Scientist: The target is a bacterial acyl carrier protein: MDNKDKVLDILKKYTAVCKEDITEKSEIYGDLAISSIKFYLMILDIESSFNIKFENVLIGSPEFNTVGSLIQHIIKVRCDKNE

The starting antibody Fv, with heavy (HC) and light (LC) chains each numbered sequentially, is: VH: EVQLQQPGPVLVKPGASVRMSCKASGYTSDLYFFNWVKQSHGKSLEWIGIIGPDPDFIKYNQKFKGKATLTVDTSSSTAYMELNSLTSEDSAVYYCTRTDVPHEDDELKEYWGQGTSVTVSS VL: DVVLTQTPLSLPVNIGDQASISCKSTKSLYGSIIKDLLDWYLQKPGQSPQLLIYLASKRASGVPDRFSGSGSGTDFTLKISRVEAEDLGVYYCFQRGGDYTFGSGTKLEIK

The two are predicted to dock like this:
Amino acid sequence: MDNKDKVLDILKKYTAVCKEDITEKSEIYGDLAISSIKFYLMILDIESSFNIKFENVLIGSPEFNTVGSLIQHIIKVRCDKNE
Amino acid sequence: EVQLQQPGPVLVKPGASVRMSCKASGYTSDLYFFNWVKQSHGKSLEWIGIIGPDPDFIKYNQKFKGKATLTVDTSSSTAYMELNSLTSEDSAVYYCTRTDVPHEDDELKEYWGQGTSVTVSS
Amino acid sequence: DVVLTQTPLSLPVNIGDQASISCKSTKSLYGSIIKDLLDWYLQKPGQSPQLLIYLASKRASGVPDRFSGSGSGTDFTLKISRVEAEDLGVYYCFQRGGDYTFGSGTKLEIK
């Protein structure tokens, strides 16, 4: 399963939007309605699923604005991981 | 409304393991998470870990990694925690909690079990 | 590691008084994960903790409006406008900004 499919499988748990309607341009808060509690739980799910830790998560940061930016940030953090 | 049922007090010997349950009953949501919390006598609360219904969603407090093992049986709505290699420092009340987060709103629902008292004595 | 320090550790009150409890984080939650994921719990004697406030300021279902939460970043406050006997116990703040952490606790007790 590639990184995009794995991220989409996680995201569908936290939004009422159907998986097939989620695109990389979808806004996590605005389009997917992933609010602060759901956003927090989604971050933990991603950290567990990808075995990574986000260091500086801030609501409103560009890394977490859209599905596309989230995928790119996961890839970056995974590539920076020393293991 | 969800109720969490935990077993009554247990007495165990040092070096043993104990496995305790937390059975959820009542009306539930699809997005939910179990947490476990330790409270030693006269001390603050310590978070042990969180587990979702998805087998990939599990996270431990580093202090409890290797000490606690969390599992969930979704068919019975029951969370489990196993504590291994018990010492007197593991004597405490252990609470399970469940957080339900509905898709349609931000209202958080949180339920607590009554706690299981674990006493480790020689 | 994020540490939550509550002040005071003990808060003696008379019934009907206002009460104010502070929770301070050793690290700004603003830049770590999700600001305002700070909860307040009450543990009455002999009972499980119960959630009072989540998202720093939202009252949980069934919590009276005499309880209010405020703050952001590193500084958070729980206020009780008129203390009642059923409000006595130990109050804990709790944050989800890294590893989940409970505060040190504040015992609300009768003078």

Colleague: All structures and binding effects here are predicted rather than measured.

Scientist: Quick check on HC p.Phe57Val + p.Ile58Thr + p.Pro102Leu: gain, loss, or wash?

Colleague: A predicted wash, so the starting design remains the parent, our best so far. The smaller HC Val57 only grazes target Leu44 and Asp45, where the ring rested, and HC 58 loses its backbone hydrogen bond to target Ser48. HC Leu102 keeps the one to target Lys38. New packing of HC Pro55 against target Asp45 may compensate.

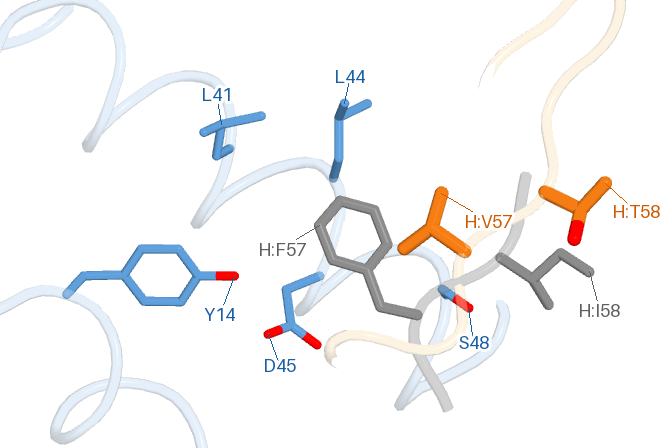
HC p.Phe57Val + p.Ile58Thr near target Leu44, Asp45 and Ser48, with old side chains gray, new ones orange and target residues blue. Each close-up shows one of several predicted models, with close polar atoms joined by dashes; only those that persist from model to model count as bonds in the text.

Scientist: Is HC p.Ile50Met + LC p.Ile33Met predicted to strengthen or weaken binding?

Colleague: Neither; predicted binding stays about the same. HC Met50 reaches target Leu41 more fully, while LC Met33 still meets target Tyr40 and Val57 but loses the backbone hydrogen bond to the latter. The parent stays.

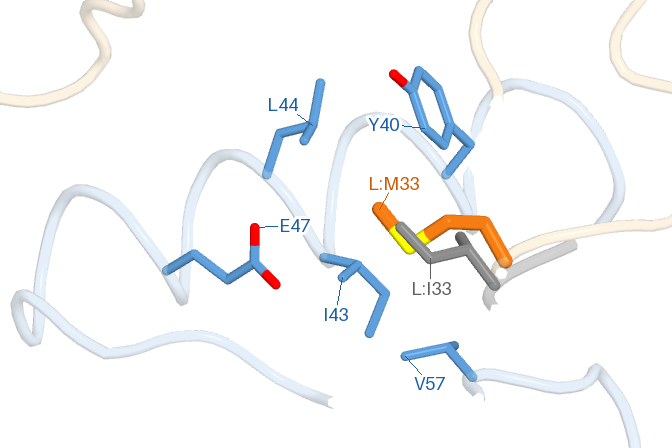
LC p.Ile33Met near target Tyr40 and Val57.

Scientist: After LC p.Leu55Tyr + p.Asp99Phe, does the antibody bind more or less avidly?

Colleague: Apparently neither, as modelled, so both are dropped. LC 55 shifts from target Ile37 to Ser36, and LC Phe99 leans against target Lys53, but two other residues also let go of target Ile37.

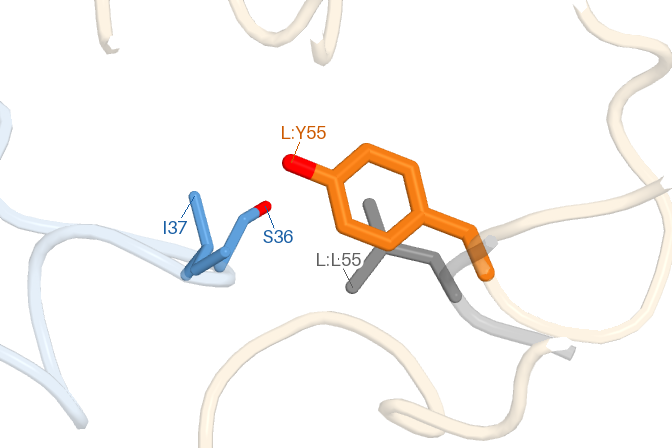
LC p.Leu55Tyr near target Ser36 and Ile37.

Scientist: Does HC p.Phe57Thr + p.Asp106Met + LC p.Tyr30Trp strengthen the hold?

Colleague: No, predicted binding gets far weaker. In the parent, HC Phe57 covers target Leu44 and Asp45, HC Asp106 hydrogen-bonds to target Ser35, and LC Tyr30 meets target Leu58. The variant cannot be placed reliably, so its contacts offer no explanation.

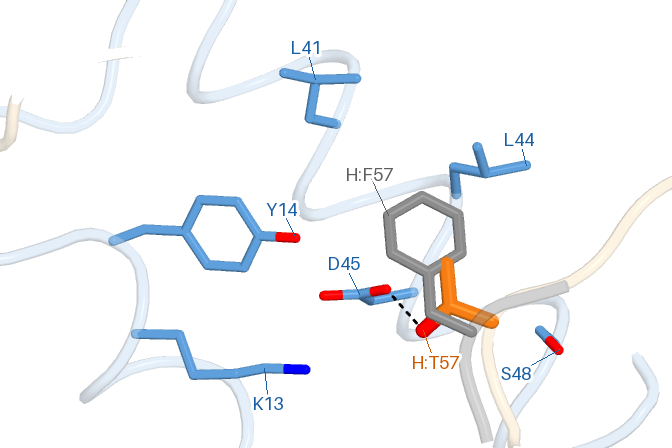
HC p.Phe57Thr with target Leu44 and Asp45.

Scientist: Is HC p.Thr99Leu + LC p.Tyr30Ser + p.Gly98Arg better, worse, or the same as the parent?

Colleague: Better in the predictions, and it becomes the parent. Where glycine had no side chain, LC Arg98 forms a salt bridge with target Glu47, lies against Lys53 and hydrogen-bonds to the Phe54 backbone. HC Leu99 brushes target Ile37 and Leu41, while LC Ser30 gives up target Leu58. The arginine's reach and charge plausibly drive the gain, though this step doesn't isolate it.

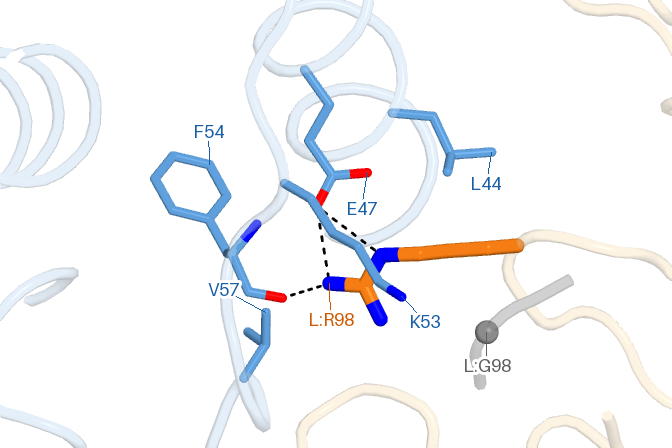
LC p.Gly98Arg near target Glu47, Lys53 and Phe54.

Scientist: Claim: HC p.Phe33Leu + LC p.Gly31Asp and the parent bind about equally. True or false?

Colleague: True, as computed, so the parent stands. HC Leu33 keeps target Leu41 but loses Tyr14, and LC Asp31 finds no steady partner. HC Ile58 regains its backbone bond to target Ser48, perhaps offsetting the loss.

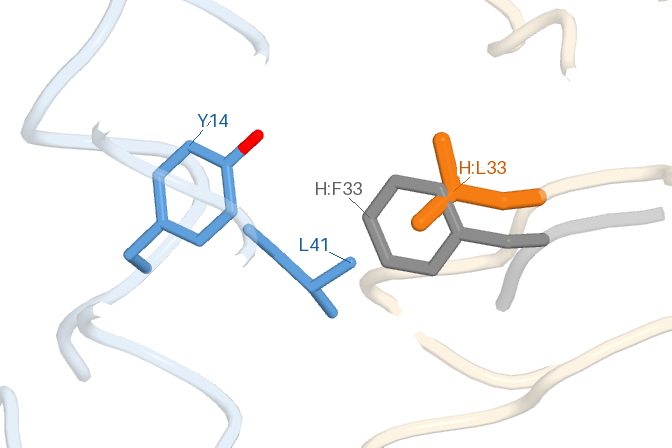
HC p.Phe33Leu near target Tyr14 and Leu41.

Scientist: HC p.Leu108Ile + LC p.Leu55Phe: gain, loss, or wash?

Colleague: A predicted wash, and neither is kept. Both leucines rested against target Ile37; LC Phe55 preserves that hydrophobic contact, while HC Ile108 slips away.

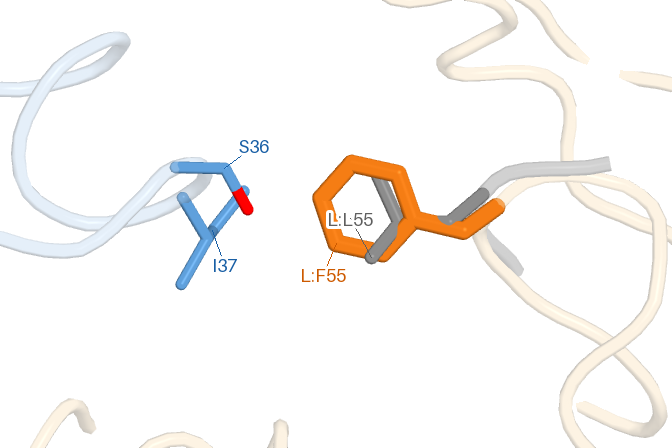
LC p.Leu55Phe near target Ser36 and Ile37.

Scientist: Should HC p.His103Leu + p.Asp105Ser strengthen or weaken binding?

Colleague: It's predicted to strengthen it, and both replacements carry forward. HC 103 moves from target Thr15 and Ala16 to Tyr14 and Thr15, keeping its backbone hydrogen bond to Lys38. HC Ser105 adds another to that lysine, where aspartate had no steady contact. Nonpolar packing against the tyrosine, the added bond, or both could be responsible.

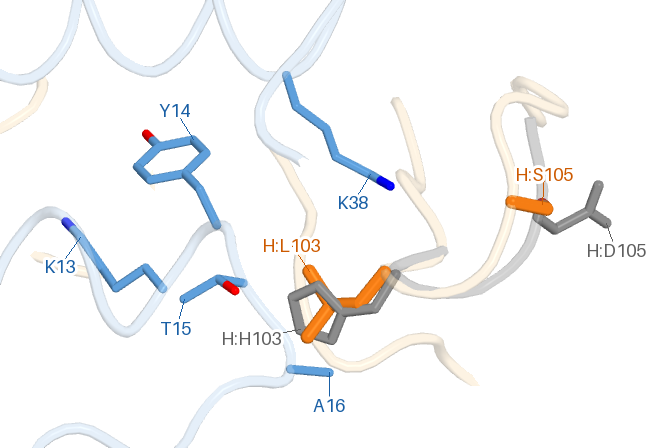
HC p.His103Leu + p.Asp105Ser near target Tyr14, Thr15 and Lys38.

Scientist: After HC p.Ile50Leu + p.Ile58Phe + p.Leu108Glu, is binding more or less avid?

Colleague: Less avid, the predictions suggest. HC Phe58 loses the backbone bond to target Ser48, and HC Glu108 sets a charge against nonpolar target Ile37. Those changes, with packing lost elsewhere, may outweigh a salt bridge gained between HC Asp54 and target Lys13.

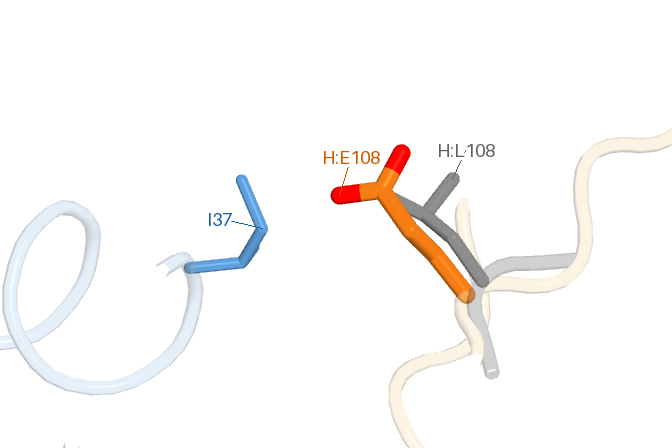
HC p.Leu108Glu near target Ile37.

Scientist: Does HC p.Val101Ile + LC p.Tyr100Met tighten the grip?

Colleague: Yes, predicted binding strengthens, making this the parent. One carbon larger, HC Ile101 reaches target Ile37 as well as Lys38. LC Met100 stays against target Tyr40 without the tyrosine's hydrogen bond, and HC Lys59 picks up target Leu44. A closer hydrophobic fit is plausible, but the credit can't be divided.

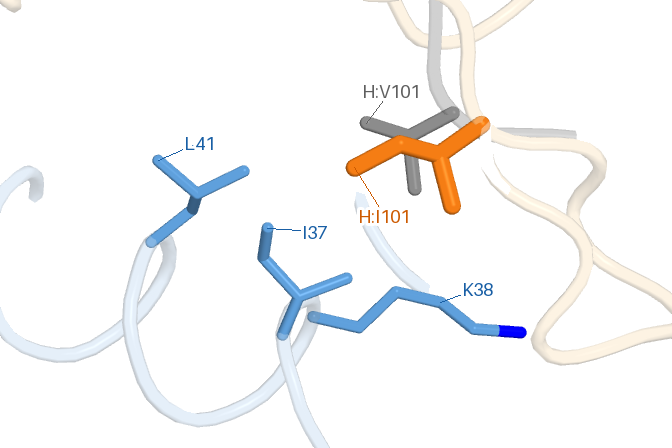
HC p.Val101Ile near target Ile37 and Lys38.

Scientist: Is HC p.Phe33Tyr + p.Glu104Leu better, worse, or the same?

Colleague: Worse, as modelled. HC Tyr33 retains the packing against target Tyr14 and Leu41 and adds a hydrogen bond to the former, while HC Leu104 settles closer to target Ala16. These contacts don't explain the loss.

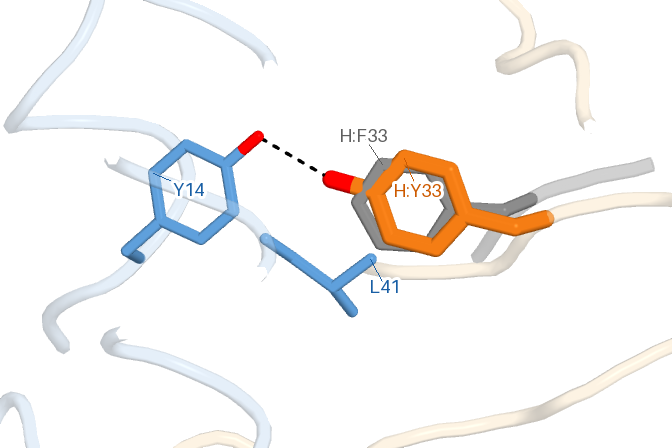
HC p.Phe33Tyr near target Tyr14 and Leu41.

Scientist: Claim: HC p.Phe33Tyr + p.Leu108Tyr + LC p.Gly31Leu binds about as well as the parent. True or false?

Colleague: False; it's predicted to bind far worse. Of these positions, only HC 33 firmly engages the target in the parent. All three side chains grow, so crowding is conceivable, but there is no trustworthy arrangement of the complex to inspect.

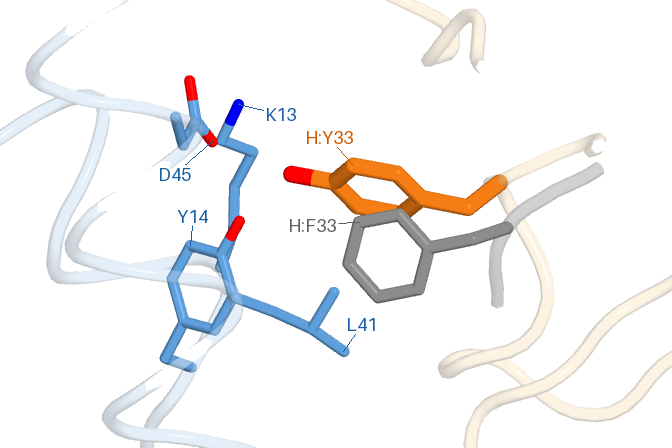
HC p.Phe33Tyr with target Tyr14 and Leu41, the variant overlaid on the parent's pose.

Scientist: And HC p.Phe33Tyr + LC p.Gly31Leu + p.Lys35Ser: gain, loss, or wash?

Colleague: A predicted loss. HC Tyr33 again hydrogen-bonds to target Tyr14, and LC 35 stays out of contact. LC Leu31 newly meets target Ser36, Phe39 and Ile59, with a backbone bond to the last, but LC Ile33 loses target Tyr40 and Ile43. The loop may be trading away more useful contacts.

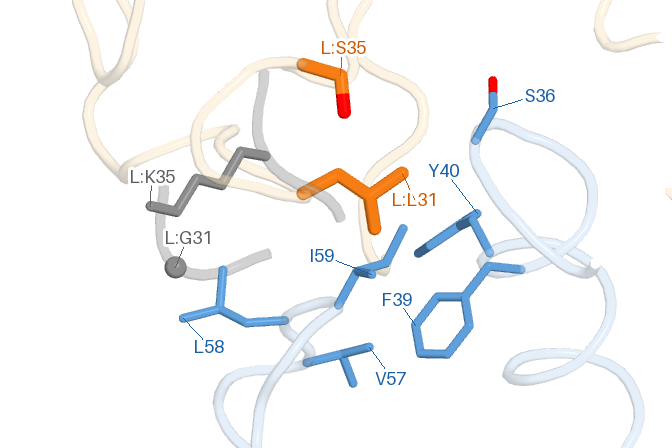
LC p.Gly31Leu + p.Lys35Ser near target Ser36, Phe39 and Ile59, the parent overlaid on the new pose.

Scientist: Is HC p.Ile58Val + p.Leu108Tyr expected to strengthen or weaken binding?

Colleague: Neither; predicted binding is similar, and the parent stays. HC Val58 loses the backbone bond to target Ser48, while HC Tyr108 covers target Ile37 more fully. So that tyrosine alone seems unlikely to explain the earlier steep drop.

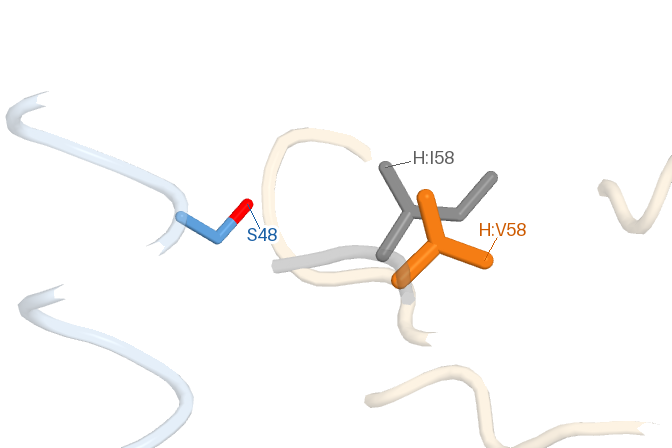
HC p.Ile58Val near target Ser48.

Scientist: After LC p.Ile33Arg + p.Arg98Tyr, does it bind more or less avidly?

Colleague: Far less avidly, by prediction. LC 33 leaves the hydrophobic patch of target Phe39, Tyr40, Ile43 and Val57 for Tyr29 and Ile59. LC Tyr98 merely skims target Tyr40, forfeiting the Glu47 salt bridge and Phe54 hydrogen bond. Charge is probably arriving where it fits poorly and leaving where it has a partner.

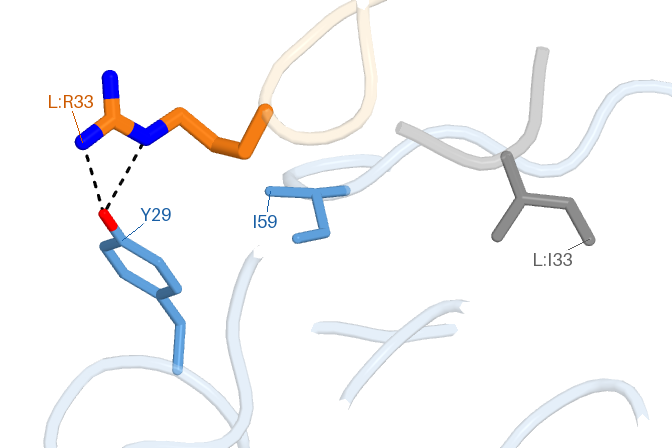
LC p.Ile33Arg near target Tyr29 and Ile59, the parent overlaid on the new pose.

Scientist: Does HC p.Phe57Leu + p.Ile58Thr + p.Leu99Tyr strengthen the hold?

Colleague: No, computed binding weakens. HC 57 and 58 keep their contacts, but HC 99 loses its light touch on target Ile37 and Leu41, and HC Ile101 also comes off target Ile37. The bulky tyrosine may disturb that loop.

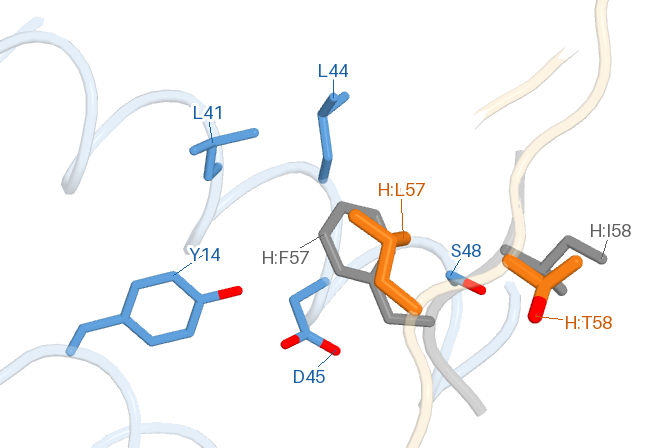
HC p.Phe57Leu + p.Ile58Thr near target Leu44, Asp45 and Ser48.

Scientist: Is HC p.Ile101Met + p.Asp106Tyr better, worse, or the same as the parent?

Colleague: About the same in the predictions, so it isn't adopted. The longer HC Met101 adds target Leu41, and HC Tyr106 finds target Ala33, but HC Asp56 and Ile58 lose their backbone bonds to target Ser48. The effects may cancel.

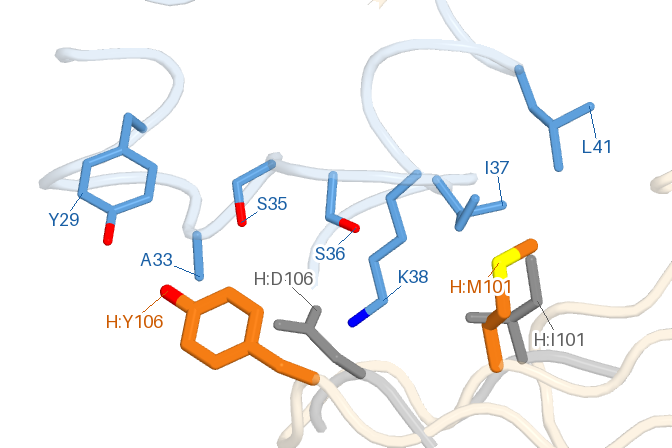
HC p.Ile101Met + p.Asp106Tyr near target Ala33, Ile37, Lys38 and Leu41.

Scientist: Claim: HC p.Phe33Tyr + p.Asp56Phe matches the parent. True or false?

Colleague: False; predicted binding is worse. HC Tyr33 bonds to target Tyr14, but HC 56 and 58 lose their backbone bonds to target Ser48. Every variant with HC Tyr33 fares worse, suggesting a cost to burying its hydroxyl, though it never appears alone.

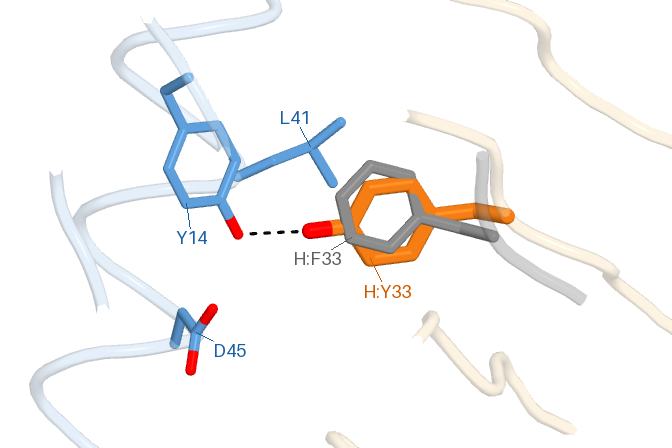
HC p.Phe33Tyr near target Tyr14, Leu41 and Asp45.

Scientist: Which design is best overall?

Colleague: The one carrying HC p.Thr99Leu + p.Val101Ile + p.His103Leu + p.Asp105Ser and LC p.Tyr30Ser + p.Gly98Arg + p.Tyr100Met. It's predicted to bind far better than the start, with moderate confidence in the interface. Its sequence is: VH: EVQLQQPGPVLVKPGASVRMSCKASGYTSDLYFFNWVKQSHGKSLEWIGIIGPDPDFIKYNQKFKGKATLTVDTSSSTAYMELNSLTSEDSAVYYCTRLDIPLESDELKEYWGQGTSVTVSS VL: DVVLTQTPLSLPVNIGDQASISCKSTKSLSGSIIKDLLDWYLQKPGQSPQLLIYLASKRASGVPDRFSGSGSGTDFTLKISRVEAEDLGVYYCFQRGRDMTFGSGTKLEIK

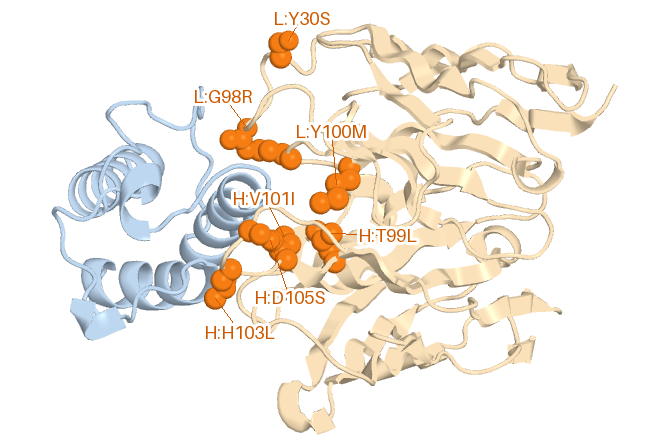
The final complex, with the target pale blue, the binder pale orange and side chains that differ from the start as orange spheres.

Scientist: So what does this target want from a binder?

Colleague: The predictions favor nonpolar side chains against its helices: HC Phe33 and Leu103 at target Tyr14, HC Phe57 at target Leu44, HC Ile101 at target Ile37, and LC Ile33, Leu37 and Met100 around target Tyr40. They also favor paired charges, LC Arg98 with target Glu47 and HC Asp54 with target Lys13. Backbone hydrogen bonds tie HC 102, 103 and 105 to target Lys38, and HC 56 and 58 to target Ser48.

Because replacements come in groups, the cautions are inferences: avoid tyrosine at HC 33 or 99, charge at LC 33 or HC 108, and removing LC Arg98. Extra contacts alone don't ensure better predicted binding.